The surface this nanobody covers on its target, a DUF5655 domain-containing protein from Eubacteriales, runs from the N-terminus across a helix and a short loop to the exposed edge of a β-strand. It offers small hydrophobic patches, free backbone groups and scattered charges. The structures are models, and every effect on binding is a computer prediction rather than a measurement.

Target sequence: MDVLRFFDRRPRELELYQAFAAKVLAARPDTHIRVLKSQITLENRHGFAFVSLPRRKVGEPSVVVSIGLPYRISSPRIWMAVEPYPNRWTHHLLLSDETQLDAELMGWITEAAAFAAAK

Starting nanobody: EVQLVESGGGLVQPGGSLRLSCAASGVTFSTFLMGWFRQAPGKGREFVATHVRLVSGSRTNYADSVKGRFTISRDNAGNSVYLQMNSLRAEDTAVYYCLFHPLYGSSGYRTTGYWGQGTQVTVSS

Predicted complex (target, then binder):
Amino acid sequence: MDVLRFFDRRPRELELYQAFAAKVLAARPDTHIRVLKSQITLENRHGFAFVSLPRRKVGEPSVVVSIGLPYRISSPRIWMAVEPYPNRWTHHLLLSDETQLDAELMGWITEAAAFAAAK
Amino acid sequence: EVQLVESGGGLVQPGGSLRLSCAASGVTFSTFLMGWFRQAPGKGREFVATHVRLVSGSRTNYADSVKGRFTISRDNAGNSVYLQMNSLRAEDTAVYYCLFHPLYGSSGYRTTGYWGQGTQVTVSS
């Protein structure tokens, strides 16, 4: 399986991805999943959320969740934000524990999905 | 191809119980999500419960409207999911649909979930 290969020898990261994907699917059961070389894409008409592995060493097993929005989120949870095109912000968060899959994060996922569907 | 067979729906009085079943066949994946959604007449399809098998156990999620009354469970051998529905109310009346989602994609291909045909639950005096 491409997801199992993506998380080879990373069982905690796999569990974090599965927990994240399950929450997204509970809200958006028609979400499509695509596995690429360096990221997993959750998409409707376009990708709205992305899961990848941290490129720098972090203190505990984690995945990076990335979210596309037309504006910059102002929150300390945003580890890094990049604007590759005008009015298109990519936000990166670390996910290291399932309690971080809270209403705030799921609210940003909702907005990201609406933004992607409107493109 | 994955096929889903739902059963266990019916007519029940308020306060009663039903147990829904959904059997998945044609499954070749080691990781997948199963769950239940419902649709009342004239309304959109609404989340009820999901179950995903993890390396360390399982994870369940419930809609707030059913917490404490409904329990999702999963059969180890048969790739079946069950929904035990207790303390049923009139507002639980709906067609209940089983969802199967593999939670993975083939390289470059998009994957989506599979739906059953639905089973009717009617809660009425």

Numbering is sequential along each chain, not by an antibody scheme. The binder's CDR2 meets target Glu15, Gln18 and Ala19 on the helix, its framework phenylalanines cover target Ala26 and Pro29, and CDR3 follows the strand from target His32 to Val35. Every swap is in the binder, and each mutant is built on and compared with the current lead, initially this starting design.

The swap p.Thr112Tyr is predicted to be neutral. Threonine and tyrosine both rest against target His32, so the larger ring finds no new partner. Elsewhere, binder Val52 gains contact with target Gln18 and binder Ser56 loses a backbone hydrogen bond to target Glu15. Thr112 stays.

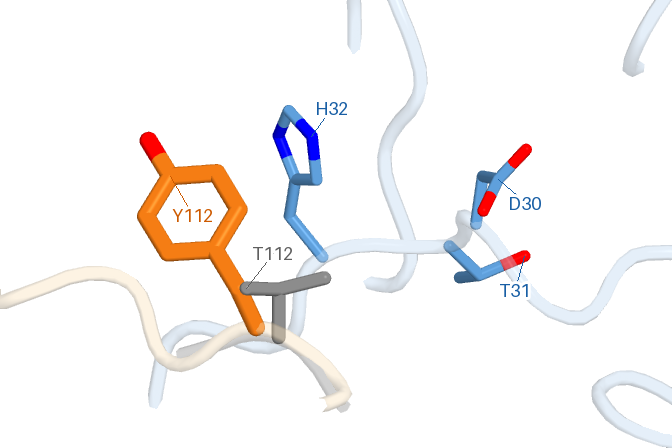
The p.Thr112Tyr swap beside target Asp30, Thr31 and His32, with the old side chain gray, the new one orange and target residues blue. In every panel, a dashed line is a polar contact in that particular model; the discussion ignores those that don't recur across predictions.

With p.Leu99Ile/p.Arg110Thr, predicted affinity is far lower, and the model cannot place the binder reliably. In the lead, Leu99 only grazes target Pro29, while Arg110 lies across target His32 and Arg34, forms a salt bridge with Glu43 and hydrogen-bonds to the Asn44 backbone. Both new residues are β-branched, which could strain CDR3, but their effects cannot be separated. The pair is dropped.

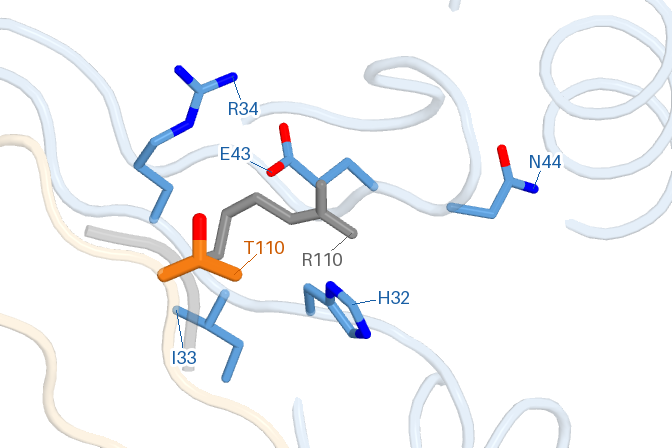
The p.Arg110Thr swap with target His32, Ile33, Arg34, Glu43 and Asn44.

Predicted affinity is essentially unchanged by p.Ser106Lys. The serine brushes target Asp2 and Val35, and the lysine brushes only target Met1. No salt bridge forms with the nearby aspartate, which suggests a position too peripheral to use the charge. The lead stands.

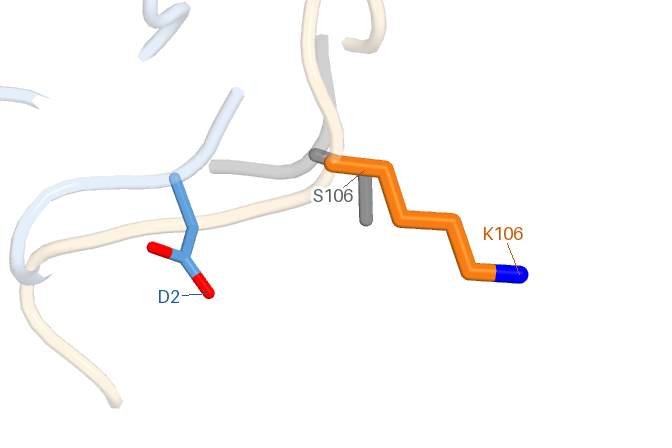
The p.Ser106Lys swap near target Asp2.

The mutant p.Arg59Pro/p.Thr112Ile is predicted to bind worse and is set aside. Arg59 reaches over target Ala19 to a salt bridge with Glu98, despite the like charge of Lys23 nearby. Proline makes no lasting contact, and binder Leu54 and Ser56 each lose an interaction with target Glu15. Ile112 keeps the contact with target His32, so a loosened CDR2 is the likelier cause, though neither swap is isolated.

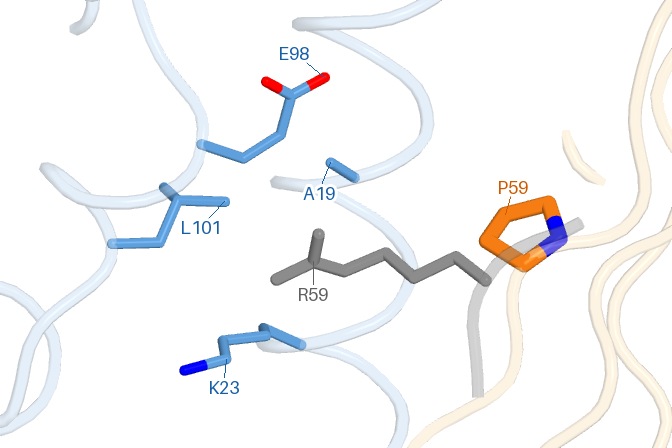
The p.Arg59Pro swap with target Ala19, Lys23, Glu98 and Leu101.

For p.Thr111Val, predicted affinity is higher. Both residues pair backbone to backbone with target Ile33, but valine gives up threonine's additional hydrogen bond to that backbone. Binder Val52 again gains target Gln18 and binder Ser56 again loses its backbone bond, shifts also seen in a neutral mutant. The contacts therefore do not explain the gain, although a nonpolar, strand-favoring residue plausibly suits the spot. This mutant becomes the current lead.

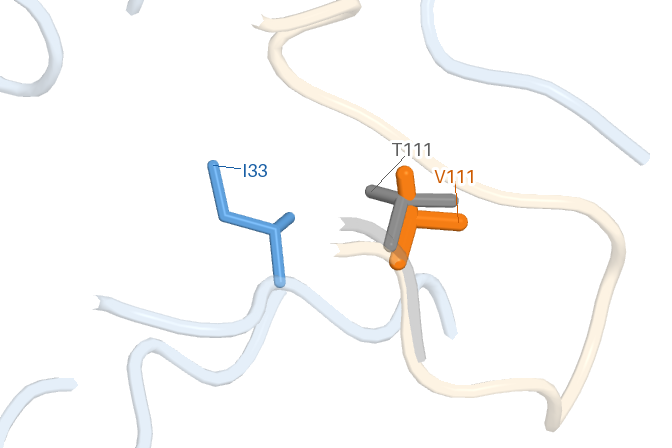
The p.Thr111Val swap beside target Ile33.

The swap p.His101Arg is strongly disfavored by the calculation, which yields no dependable complex. His101 sits against target Leu25 and Ile33 while hydrogen-bonding to the backbone of target Thr31. A compact ring can do both jobs at once, whereas a long, charged side chain probably fits this hydrophobic spot poorly. Histidine is retained.

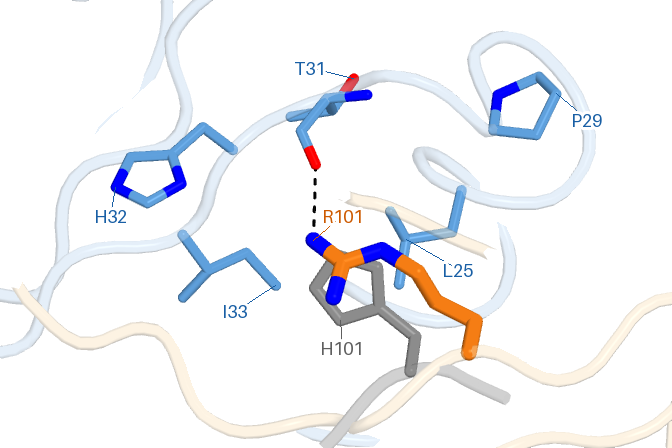
The p.His101Arg swap among target Leu25, Pro29, Thr31, His32 and Ile33.

Together, p.Ser30Arg/p.Tyr104His are predicted to be neutral. Neither residue at binder position 30 holds a contact. Tyr104 lies against target Asp2 and Val3, and the smaller histidine keeps only Val3, while binder Leu103 picks up target Gln18. Tyrosine itself seems dispensable here, but neither swap is carried forward.

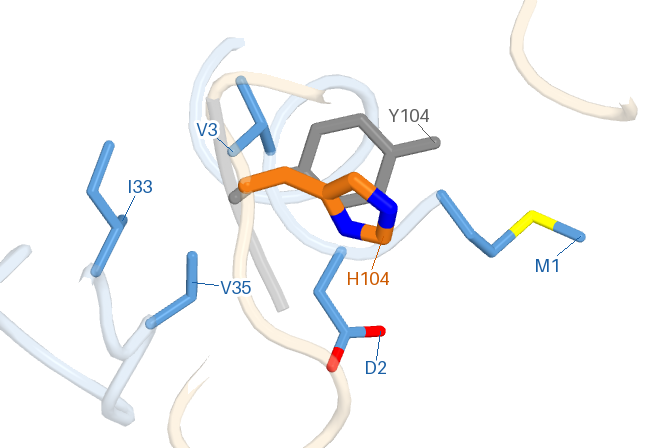
The p.Tyr104His swap with target Met1, Asp2, Val3, Ile33 and Val35.

The mutant p.His101Thr/p.Tyr104Phe is predicted to bind much worse, and its position on the target is uncertain. Phenylalanine removes only a hydroxyl from the ring beside target Asp2 and Val3. Threonine is probably too short to span target Leu25, Ile33 and the Thr31 backbone as histidine does. Earlier results point toward position 101 without proving it responsible, and both swaps are discarded.

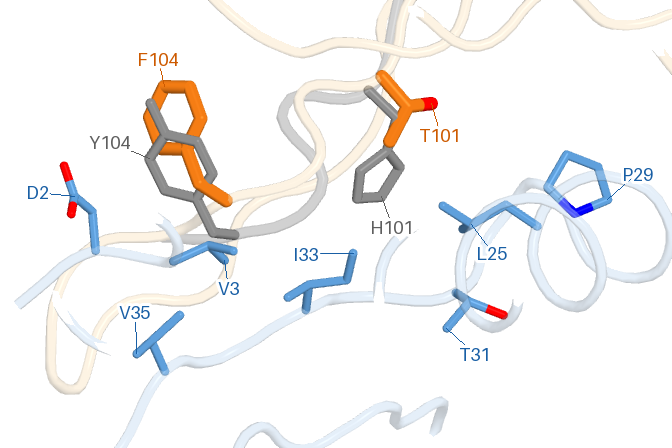
The p.His101Thr/p.Tyr104Phe swaps with target Asp2, Val3, Leu25, Pro29, Thr31, Ile33 and Val35.

Predicted affinity is much lower with p.Val111Glu. The backbone pairing with target Ile33 survives, so the contacts alone do not account for the drop. A likely cost is placing a carboxylate beside a hydrophobic residue with no compensating partner. Valine stays.

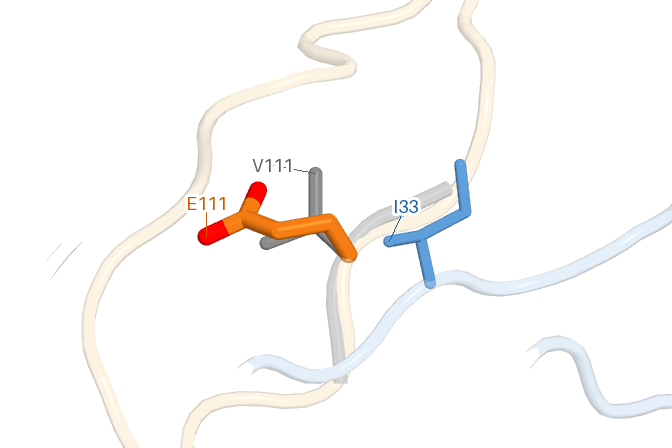
The p.Val111Glu swap beside target Ile33.

The calculation disfavors p.Ser56Gly/p.Val111Leu. Leucine keeps the backbone pairing and adds side-chain contact with target Ile33, and binder Leu103 gains target Gln18. Glycine, however, loses serine's hydrogen bond to target Glu15. That loss, a more flexible CDR2 or leucine's weaker strand preference could each outweigh the added contact. The lead is unchanged.

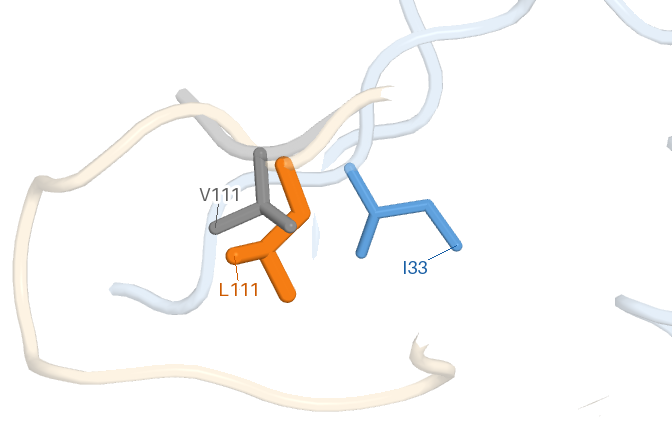
The p.Val111Leu swap beside target Ile33.

The pair p.Leu103Ile/p.Ser107Tyr is predicted to be beneficial. Isoleucine preserves the backbone hydrogen bond to target Tyr17 and adds contact with target Ile33. Where Ser107 merely skims target Met1 and Val35, tyrosine lies against Met1, Leu36 and Lys37 and forms a backbone bond with Met1. Both swaps appear to cover more nonpolar surface, so neither takes sole credit, and both enter the current lead.

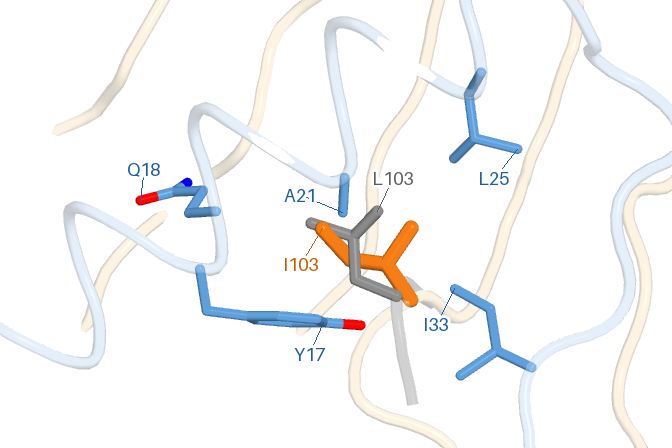
The p.Leu103Ile swap among target Tyr17, Gln18, Ala21, Leu25 and Ile33.

The mutant p.His101Arg/p.Tyr104Leu is strongly disfavored in the prediction. Arginine touches target Leu25 and bonds to the backbone of target Pro29 and Thr31, but loses Ile33. In this lead, Tyr104 hydrogen-bonds to target Gln18 and the Val3 backbone; leucine gives up both bonds while contacting Val3, Leu4 and Gln18. Contacts along the helix also shift. Arg101 is the main suspect, having been deleterious alone, and the pair is not kept.

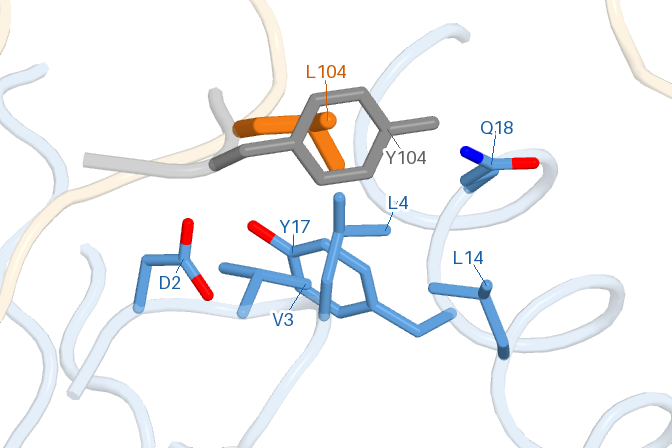
The p.Tyr104Leu swap with target Asp2, Val3, Leu4, Leu14, Tyr17 and Gln18.

With p.Ser30Asn/p.Arg110Phe, the binder is predicted to bind worse. Position 30 only trades a glancing contact with target Asp2 for one with Met1. Phenylalanine still covers target His32, Arg34 and Glu43, but loses arginine's salt bridge and its hydrogen bonds to His32 and the Asn44 backbone. A bulky nonpolar ring may suit this polar patch poorly, though it is not tested alone. Neither swap is adopted.

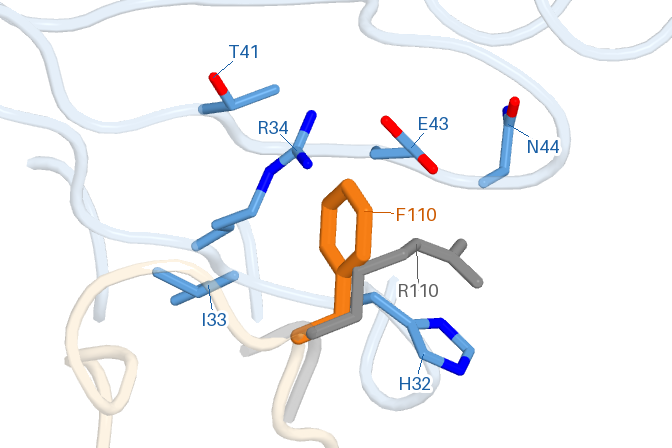
The p.Arg110Phe swap with target His32, Ile33, Arg34, Thr41, Glu43 and Asn44.

The combination p.Leu33Glu/p.Tyr109Ile is predicted to be highly deleterious, and the binder docks differently. Binder Leu33 normally rests on target Ala22. The glutamate instead ends up near the like charge of target Asp2, bonding to the Val3 and Leu4 backbone. Position 109 loses its faint contact with target Ile33 and Arg34. Charging a hydrophobic contact plausibly upsets the original arrangement, although either swap could contribute. The lead stands.

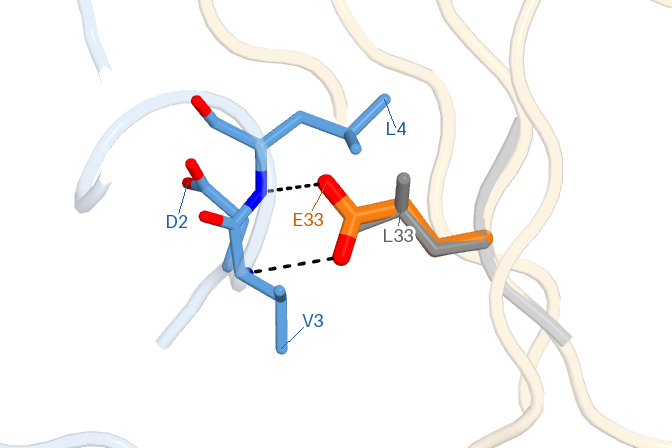
The p.Leu33Glu swap near target Asp2, Val3 and Leu4, with the old binder laid onto the new pose.

The calculation favors p.Tyr104Leu/p.Tyr109Glu. Leucine again gives up tyrosine's hydrogen bonds, this time settling against target Val3 and Tyr17, a nonpolar setting that should suit it. Glu109, like the tyrosine before it, only skims the target strand, and it forms no salt bridge with Arg34. The gain cannot be assigned to one swap, but it shows that Leu104 is acceptable with His101 in place. Both join the current lead.

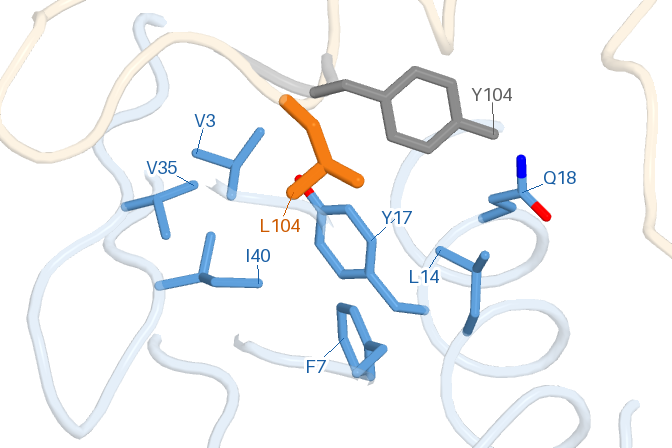
The p.Tyr104Leu swap among target Val3, Phe7, Leu14, Tyr17, Gln18, Val35 and Ile40.

Predicted affinity holds about level with p.Arg110Gly. Glycine loses the contact with target His32, the salt bridge to Glu43 and the bond to the Asn44 backbone, but also removes a positive charge from beside target Arg34. Binder Thr112 gains a bond to the target Asp30 backbone, while binder Val111 loses side-chain contact with target Ile33. These effects may cancel. The salt bridge thus looks dispensable here, and its loss alone is unlikely to explain the earlier mutants at 110. Arginine remains.

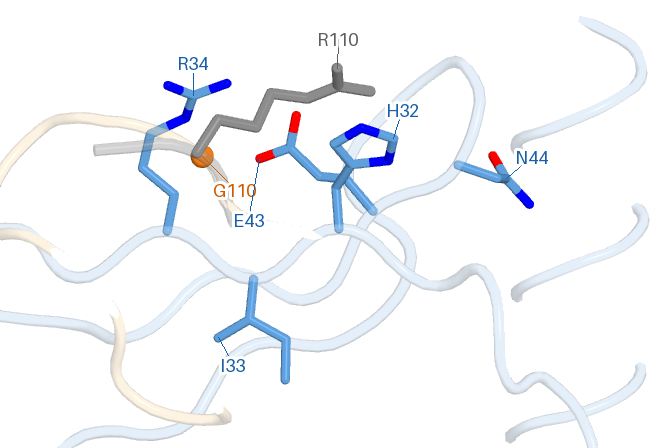
The p.Arg110Gly swap with target His32, Ile33, Arg34, Glu43 and Asn44.

For p.Leu104Tyr/p.Val111Thr, which restores two starting residues, predicted affinity is far lower. Tyrosine keeps target Val3 but loses Tyr17, and threonine keeps the backbone pairing with target Ile33 but loses side-chain contact. Binder Val52, Leu54 and Ile103 also lose contact with target Gln18, Glu15 and Ala21, respectively. This fits a preference for aliphatic residues at both positions, without showing each one's share. Leu104 and Val111 stay.

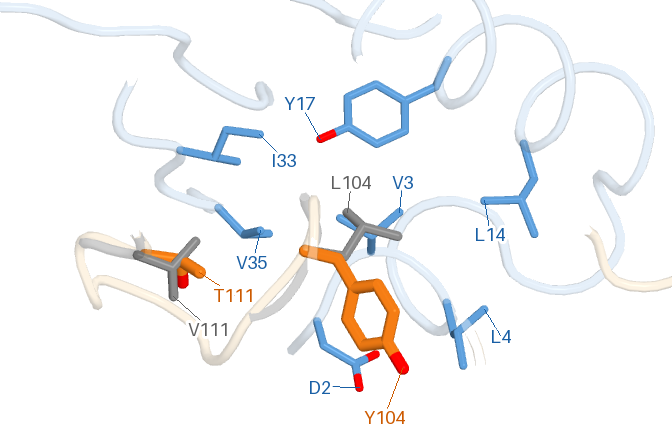
The p.Leu104Tyr/p.Val111Thr swaps with target Asp2, Val3, Leu4, Leu14, Tyr17, Ile33 and Val35.

A neutral effect is predicted for p.Val52Ile. Both side chains lie against target Gln18, and the extra carbon reaches nothing new. Valine is kept.

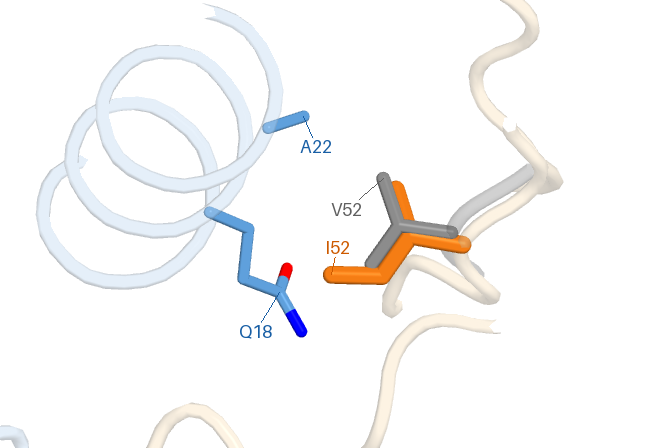
The p.Val52Ile swap near target Gln18 and Ala22.

The best design overall carries p.Leu103Ile/p.Tyr104Leu/p.Ser107Tyr/p.Tyr109Glu/p.Thr111Val, all in CDR3. It is predicted to bind far better than the starting nanobody, with a confidently modelled interface.

Final sequence: EVQLVESGGGLVQPGGSLRLSCAASGVTFSTFLMGWFRQAPGKGREFVATHVRLVSGSRTNYADSVKGRFTISRDNAGNSVYLQMNSLRAEDTAVYYCLFHPILGSYGERVTGYWGQGTQVTVSS

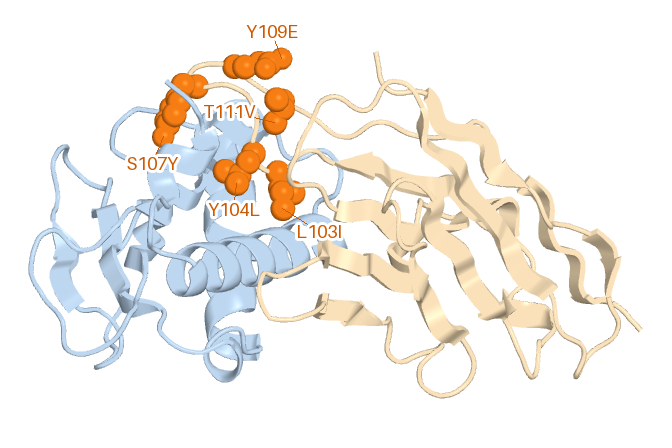
The whole final complex, with the target pale blue, the binder pale orange and side chains that differ from the start as orange spheres.

On this target, the predictions favor a CDR3 that pairs with the strand edge and covers the neighboring hydrophobic surface. Binder position 101 is best left as histidine, against target Leu25 and Ile33 and bonded to the target Thr31 backbone. Position 111 favors a compact, nonpolar valine beside target Ile33. Ile103 against target Ala21 and Ile33, Leu104 against target Val3 and Tyr17, and Tyr107 between the target's N-terminus and Leu36 extend that cover, although each arrived in a paired swap.

Along the helix, the calculations support keeping binder Leu33 on target Ala22, Ser56 bonded to target Glu15 and Arg59 near target Glu98, again on the evidence of paired swaps. Larger side chains at binder positions 52, 106 and 112 bring no predicted gain, and position 110 accepts arginine or glycine. The predictions argue against replacing His101, putting charge on the hydrophobic contacts at binder positions 33 and 111, and stripping CDR2 of its polar contacts.